User: An aspartate on one strand of the target, a DUF1902 domain-containing protein from Pseudonocardiaceae, sits against the CDR2 loop of a nanobody. Both chains are numbered sequentially, without an antibody scheme.

Target: MNSTIAIMLQFDWGTGPFWVSVDGEIPYDCCPDEINEVVPLSDELIDAVAEWDERMQRTYNDDVPQDSGIQDPEEEARWKDEGRELARRLKAEVGADVRVEYAPLGGAVEIIEG

Starting nanobody: QVQLQESGGGLVQAGGSLRLSCAASGRLSDKTVMGWFRKAPGKEREFVAAIKLRNGKTYYADSVKGRFAFSRDNAKNTVYLQMNSLKPEDTAVYYCVAVEITIGYSGGVTVSKYWGQGTQVTVSS

Predicted structure:
Amino acid sequence: MNSTIAIMLQFDWGTGPFWVSVDGEIPYDCCPDEINEVVPLSDELIDAVAEWDERMQRTYNDDVPQDSGIQDPEEEARWKDEGRELARRLKAEVGADVRVEYAPLGGAVEIIEG
Amino acid sequence: QVQLQESGGGLVQAGGSLRLSCAASGRLSDKTVMGWFRKAPGKEREFVAAIKLRNGKTYYADSVKGRFAFSRDNAKNTVYLQMNSLKPEDTAVYYCVAVEITIGYSGGVTVSKYWGQGTQVTVSS
Repeated sequence: MNSTIAIMLQFDWGTGPFWVSVDGEIPYDCCPDEINEVVPLSDELIDAVAEWDERMQRTYNDDVPQDSGIQDPEEEARWKDEGRELARRLKAEVGADVRVEYAPLGGAVEIIEG
Repeated sequence: QVQLQESGGGLVQAGGSLRLSCAASGRLSDKTVMGWFRKAPGKEREFVAAIKLRNGKTYYADSVKGRFAFSRDNAKNTVYLQMNSLKPEDTAVYYCVAVEITIGYSGGVTVSKYWGQGTQVTVSS
């Protein structure tokens, strides 16, 4: 029986941005320094995803957690659009055999076709 | 080759606890992710918990978070699922799984997946 690997690009506080699953099950996150153990990605893409993730991670407010996040709606929208483009680049690098998804913050999961 | 053997299932009253074990024979690399799944009659097989062997990080289905704890014993090549505050809806056959993803020279991705035989957990009202 063939197993399907999926990689979901998803921001979540204190996690890696690459969420790996096998057959839509067994979910776990990978940091940028771990993801090449799962799928071969270019350093350029890994660095771009890391910078994208860190841009939101560093907005976490330890004193007032509810104030965390990108506050300007236009900047947040651009950040979400950048994540979607990074997911498209991820799909282009992993090819047809790996399912790629994008989970925009506050939105529904999107399947990335290329 | 890897073979997995589960143990520790049984009958318990609601609110009780059980500890499942999964012993692996053969080599497991630190790239392996170990997991537990469960299958109840009339339902699809459901993810329960996973552990990354590289760093011991654990992952749980929402339905078991806070009640189940996954751990391992490196010396015995064994992982454990501590199940507390059990509910009748936890009744199922529990399966251990080991998954390793490998990358070939050409960049191809291969999944190796090994299942145990299952152990029955029954939680009565």

How certain are the effects of changing this binder?

Expert: Every structure and outcome here is a computed prediction, plausible but untested. Each variant is compared with the incumbent, the best design so far.

User: Does K113P, in CDR3, make a stronger or weaker predicted binder?

Expert: Much weaker. K113 forms a salt bridge with target D23, and the variant has no reliable docked position. Proline removes the charge and constrains the backbone, and either could matter.

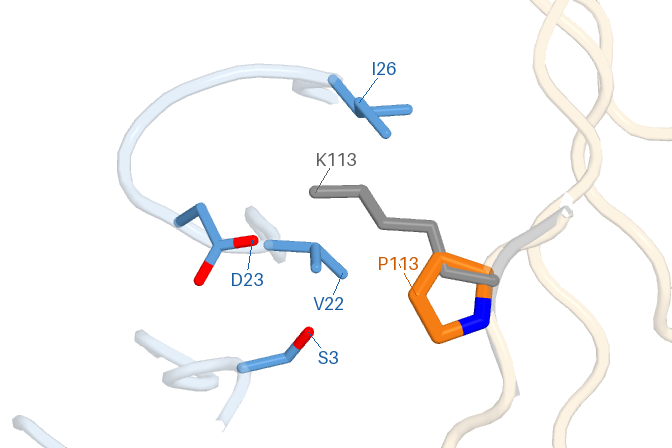
K113P overlaid on the incumbent's pose, with the old side chain gray, the new one orange and target S3, V22, D23 and I26 blue. Only one of the repeated predictions is pictured each time, with dashes for its possible hydrogen bonds; the text counts only contacts that most of the models share.

User: Up, down or flat: predicted binding after K31T, in CDR1?

Expert: Flat. K31 has no consistent partner, while threonine rests against target E37. Elsewhere, binder I101 loses target V22, so the changes may cancel. The incumbent stays.

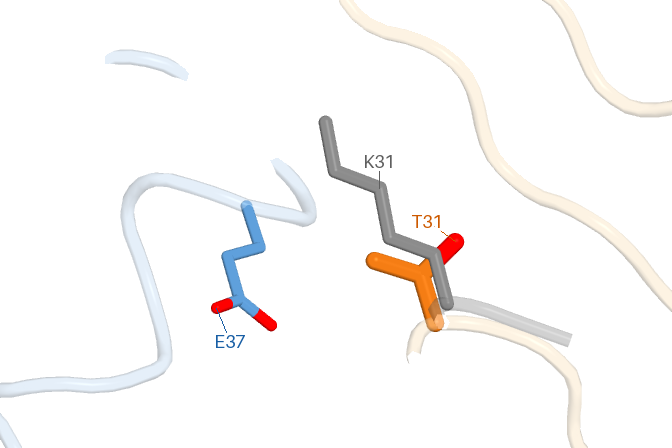
K31T beside target E37.

User: Do R54Q, Y59M and K113F together enhance modelled binding?

Expert: No, they reduce it sharply, leaving no dependable pose. They remove the salt bridges from R54 to target E37 and from K113 to target D23. Methionine also lacks the ring and hydroxyl of Y59, which lies against target W19, P27 and Y28 and hydrogen-bonds to D29. Any of these losses could be responsible.

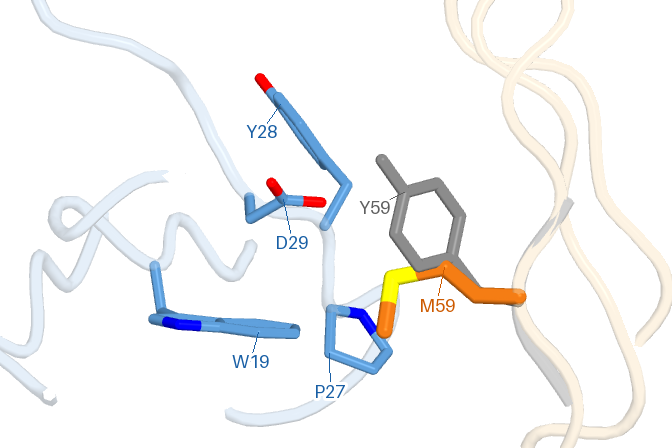
Y59M overlaid on the incumbent's pose near target W19, P27, Y28 and D29.

User: With V33M, Y59W and V109Y, would the binder be expected to hold on more firmly?

Expert: No, far less firmly, and its placement becomes uncertain. V33 in CDR1 touches target Y28, and V109 in CDR3 touches target I5. All the new side chains are larger, so crowding is possible, and tryptophan lacks the hydroxyl that Y59 offers target D29.

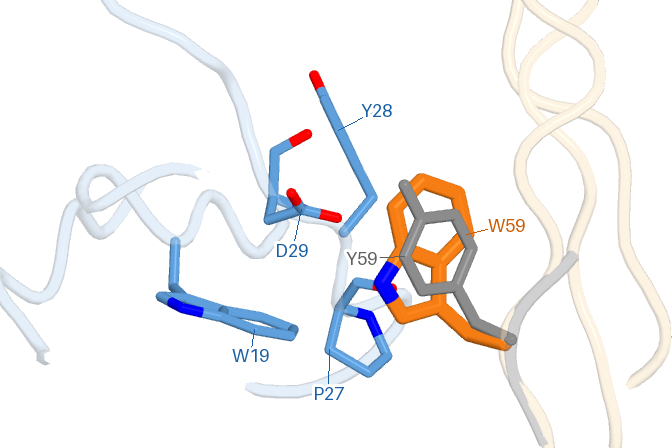
Y59W overlaid on the incumbent's pose near target W19, P27, Y28 and D29.

User: What happens to predicted affinity with V111I?

Expert: It falls steeply, with no convincing complex. V111 in CDR3 sits against target S3 and I5. Isoleucine adds just one carbon, which suggests a tight space, though the contacts do not establish that.

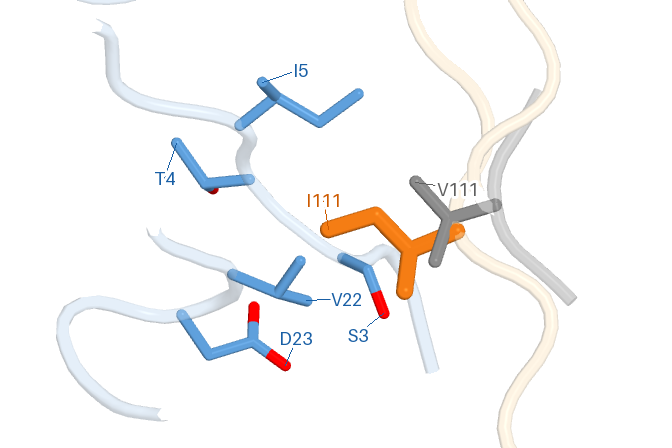
V111I overlaid on the incumbent's pose near target S3, I5, V22 and D23.

User: After V109M, does the binder attach better in the model?

Expert: Yes, it attaches better. Valine reaches only target I5, whereas methionine also reaches V39, P40 and V98. Its long, flexible side chain probably covers this hydrophobic patch more fully. Binder K113 also gains a salt bridge with target E25, while framework F47 loses target I26. This variant becomes the incumbent.

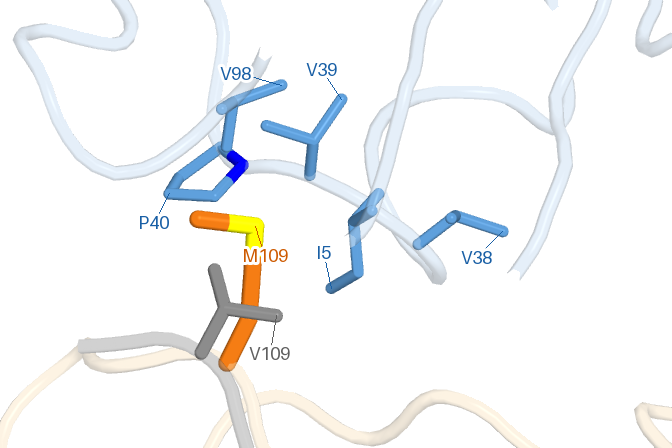
V109M among target I5, V38, V39, P40 and V98.

User: Do V33T, I103A and M109Q give a stronger or weaker predicted binder?

Expert: Far weaker, with no trustworthy pose. Polar groups replace V33, beside target Y28, and M109, on its hydrophobic patch. Alanine trims I103, which covers target E37 through P40. Lost nonpolar contact is a plausible shared cause.

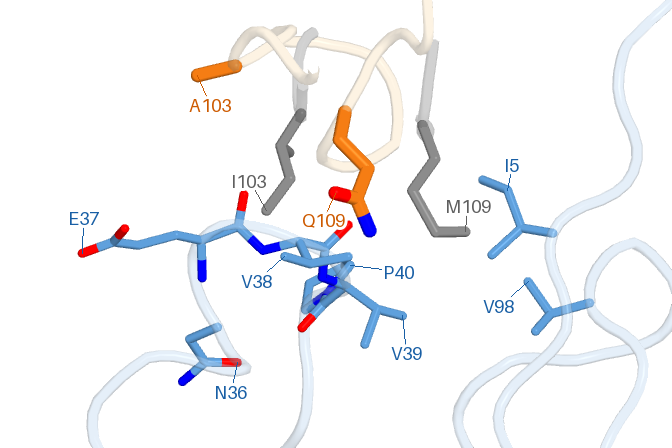
M109Q and I103A overlaid on the incumbent's pose near target I5, V38, V39, P40 and V98.

User: Is computed binding up, down or flat after R54E, V99I and I101L?

Expert: Far down, and the docking is unreliable. R54 pairs with target E34 and E37, which glutamate would likely repel. The other replacements reshape CDR3, where V99 meets target V22 and I26, and I101 meets target I5, V22 and V38. Their separate effects are unknown.

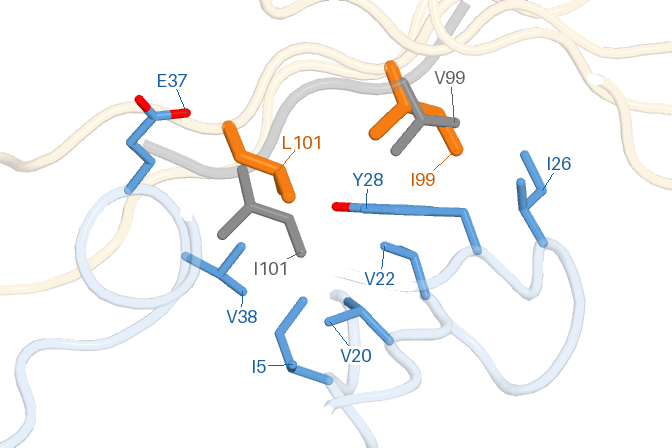
I101L and V99I near target I5, V22, I26 and V38.

User: Does the variant with R54G, K57R and G107F enhance predicted binding?

Expert: No, it greatly reduces it. Glycine gives up the salt bridges to target E34 and E37. R57 keeps lysine's salt bridge with target D29 and adds a hydrogen bond to the backbone of target G14, while F107, like glycine, only grazes target P40. Losing R54 is the likeliest cause, though it is not isolated.

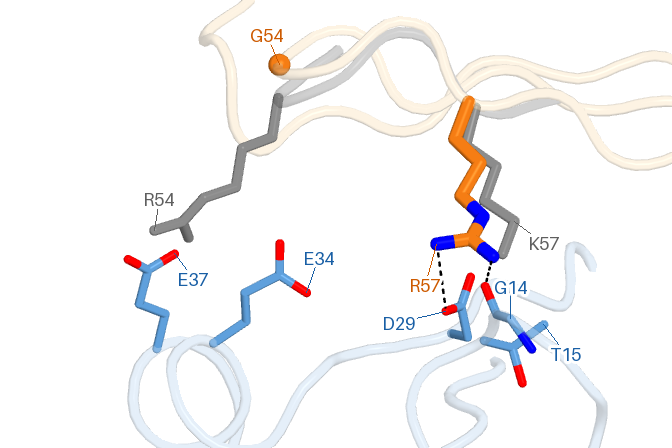
K57R and R54G with target G14, D29, E34 and E37.

User: Would K31T, V99I and I103V give a firmer modelled hold?

Expert: Yes, firmer. Residue 31 shifts from target E37 to V38, I99 keeps target V22 and I26, and V103 keeps target V38 and P40 while releasing E37 and V39. Binder V111 gains target V22, and F47 trades target P27 for I26. The hydrophobic surfaces may fit better, but no single replacement earns the credit, and K31T alone is neutral in the starting design. All are carried forward.

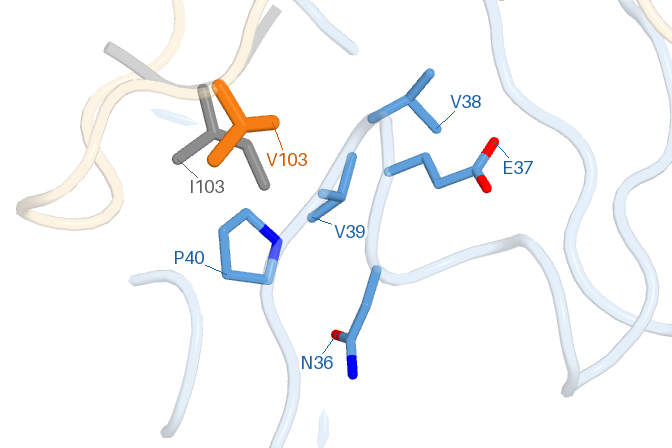
I103V beside target E37, V38, V39 and P40.

User: What does Y59L do to expected affinity?

Expert: It drops sharply, and no pose is convincing. Y59 in CDR2 lies against target Y28 and hydrogen-bonds to both the backbone and side chain of target D29. Leucine has neither ring nor hydroxyl, so this lone replacement suggests that hydrophobic bulk is not enough here.

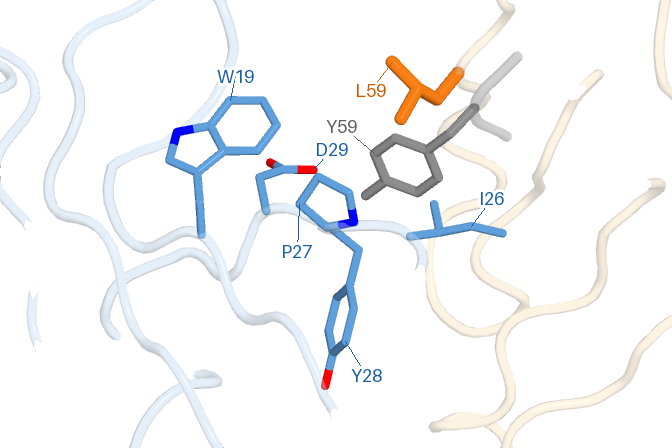
Y59L near target W19, P27, Y28 and D29.

User: Is the binder predicted to attach better after V33K, K57R and V103H?

Expert: No, much less well, without a settled position. Lysine brings charge to where V33 meets target I26 and Y28, and histidine brings a polar ring to where V103 meets target V38 and P40. Both seem poor matches, although arginine preserves the positive charge facing target D29.

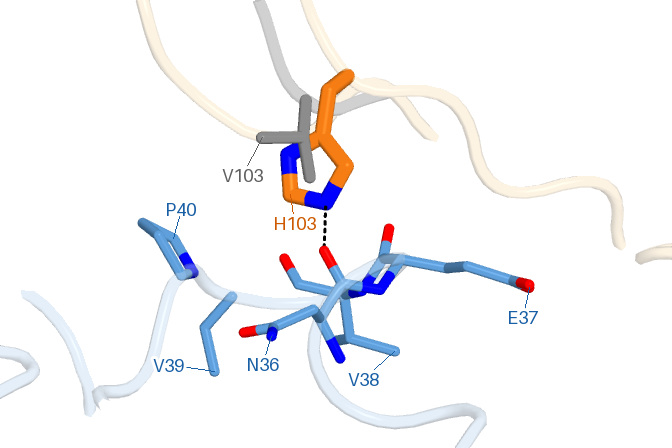
V103H beside target E37, V38, V39 and P40.

User: Stronger or weaker in the model with V33Y, G35S and K57P?

Expert: Much weaker, again without reliable docking. Tyrosine and serine add bulk near target I26, which binder G35 only brushes. Proline removes the salt bridge with target D29 and may distort CDR2. These effects cannot be separated.

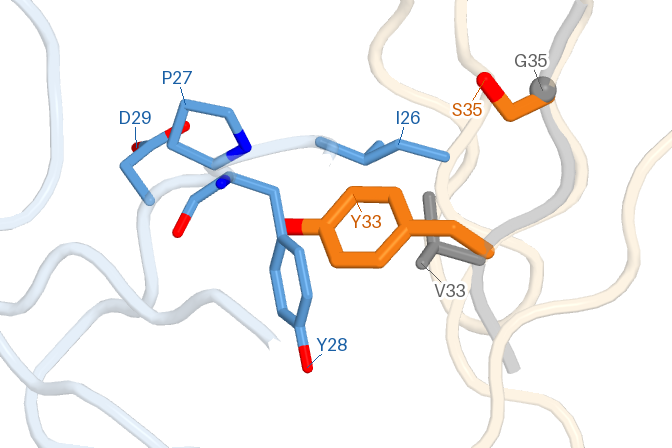
V33Y and G35S overlaid on the incumbent's pose near target I26, Y28 and D29.

User: Up, down or flat for predicted binding with T31R, V103T and Y105E?

Expert: Down, by a lot. Residue 31 leaves target V38 for E37. T103 keeps target P40 but swaps nonpolar contact with V38 for a hydrogen bond to its backbone. Residue 105 has no lasting contact either way. Uncovering V38 may cost more than the hydrogen bond returns.

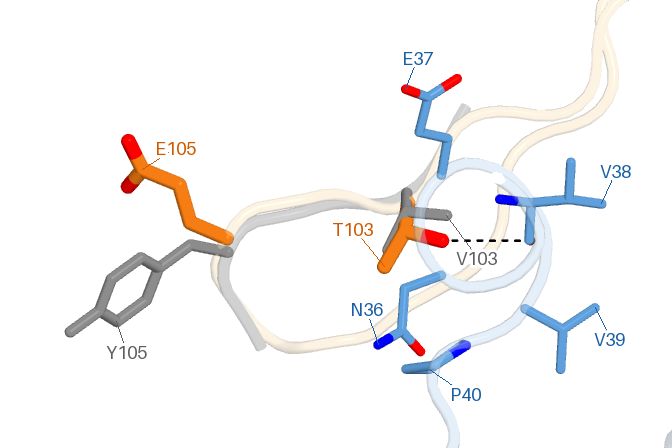
V103T and Y105E with target E37, V38, V39 and P40.

User: Do A50G, N55D and S106G enhance computed binding?

Expert: Yes, they enhance it, though the contacts do not explain why. Residue 50 skims target I26 before and after, and residue 106 has no regular partner. N55 has none either, and D55 sits near target E34, a normally unfavorable meeting of like charges. The glycines might ease the backbone into place. This variant becomes the incumbent.

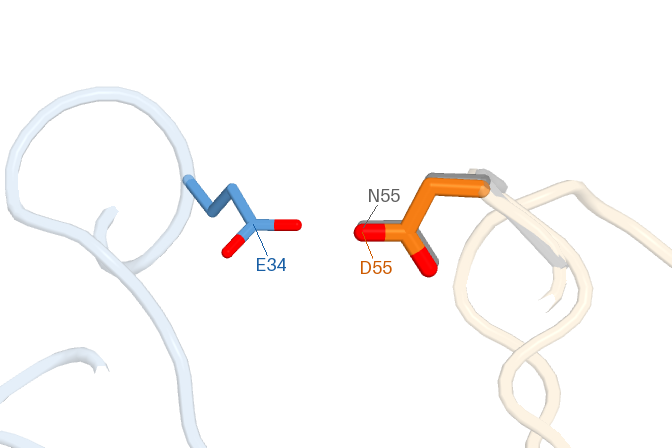
N55D near target E34.

User: With D30S, G50A and M109I, is the expected hold firmer?

Expert: No, far less firm. I109 keeps target I5 and V39 but loses P40 and V98, and binder T31 loses target V38. Residue 30 stays out of steady contact, and residue 50 still just skims target I26. Isoleucine's shorter reach is a reasonable suspect, given the gain from V109M alone.

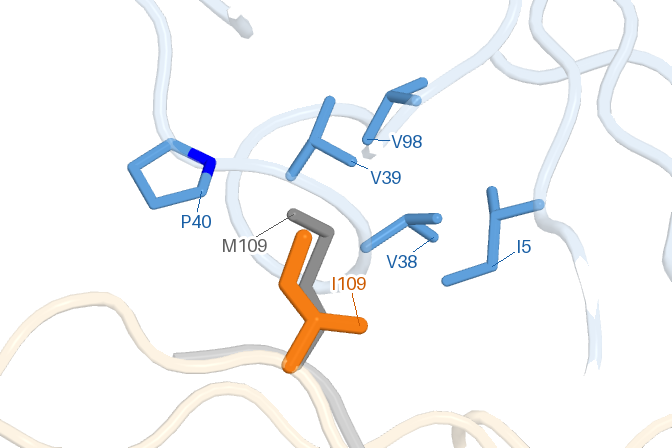
M109I among target I5, V38, V39, P40 and V98.

User: Which design is best overall?

Expert: The one carrying K31T, A50G, N55D, V99I, I103V, S106G and V109M. It is predicted to bind far better than the start, with a confidently modelled interface.

Final nanobody: QVQLQESGGGLVQAGGSLRLSCAASGRLSDTTVMGWFRKAPGKEREFVAGIKLRDGKTYYADSVKGRFAFSRDNAKNTVYLQMNSLKPEDTAVYYCVAIEITVGYGGGMTVSKYWGQGTQVTVSS

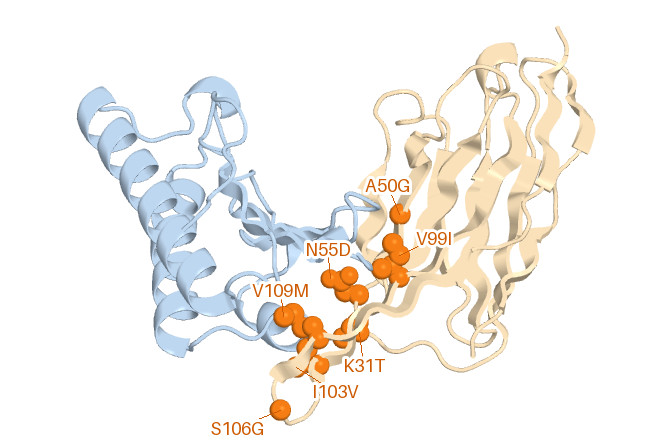
The final complex, with the target pale blue, the binder pale orange and side chains that differ from the start as orange spheres.

User: What does this target want from a binder?

Expert: The predictions favor closely fitted nonpolar side chains over target I5, V22, I26, V38, V39, P40 and V98. The binder supplies these through CDR3 residues I99, I101, V103, V111 and the long M109, helped by V33 and framework F37 and F47.

Around that patch, they favor positive charges facing the target's acids: K52 and R54 toward E34, K57 toward D29, K113 toward D23 and E25, and R45 toward E25. Binder Y59 contributes a ring against target W19 and Y28 and hydrogen bonds to D29.

The clearest things to avoid are leucine at binder position 59, isoleucine at 111 and proline at 113, each predicted to be damaging alone. Removing the charge at 54, replacing V33 or putting polar groups at 103 and 109 also looks unfavorable, though that evidence comes only from combined replacements.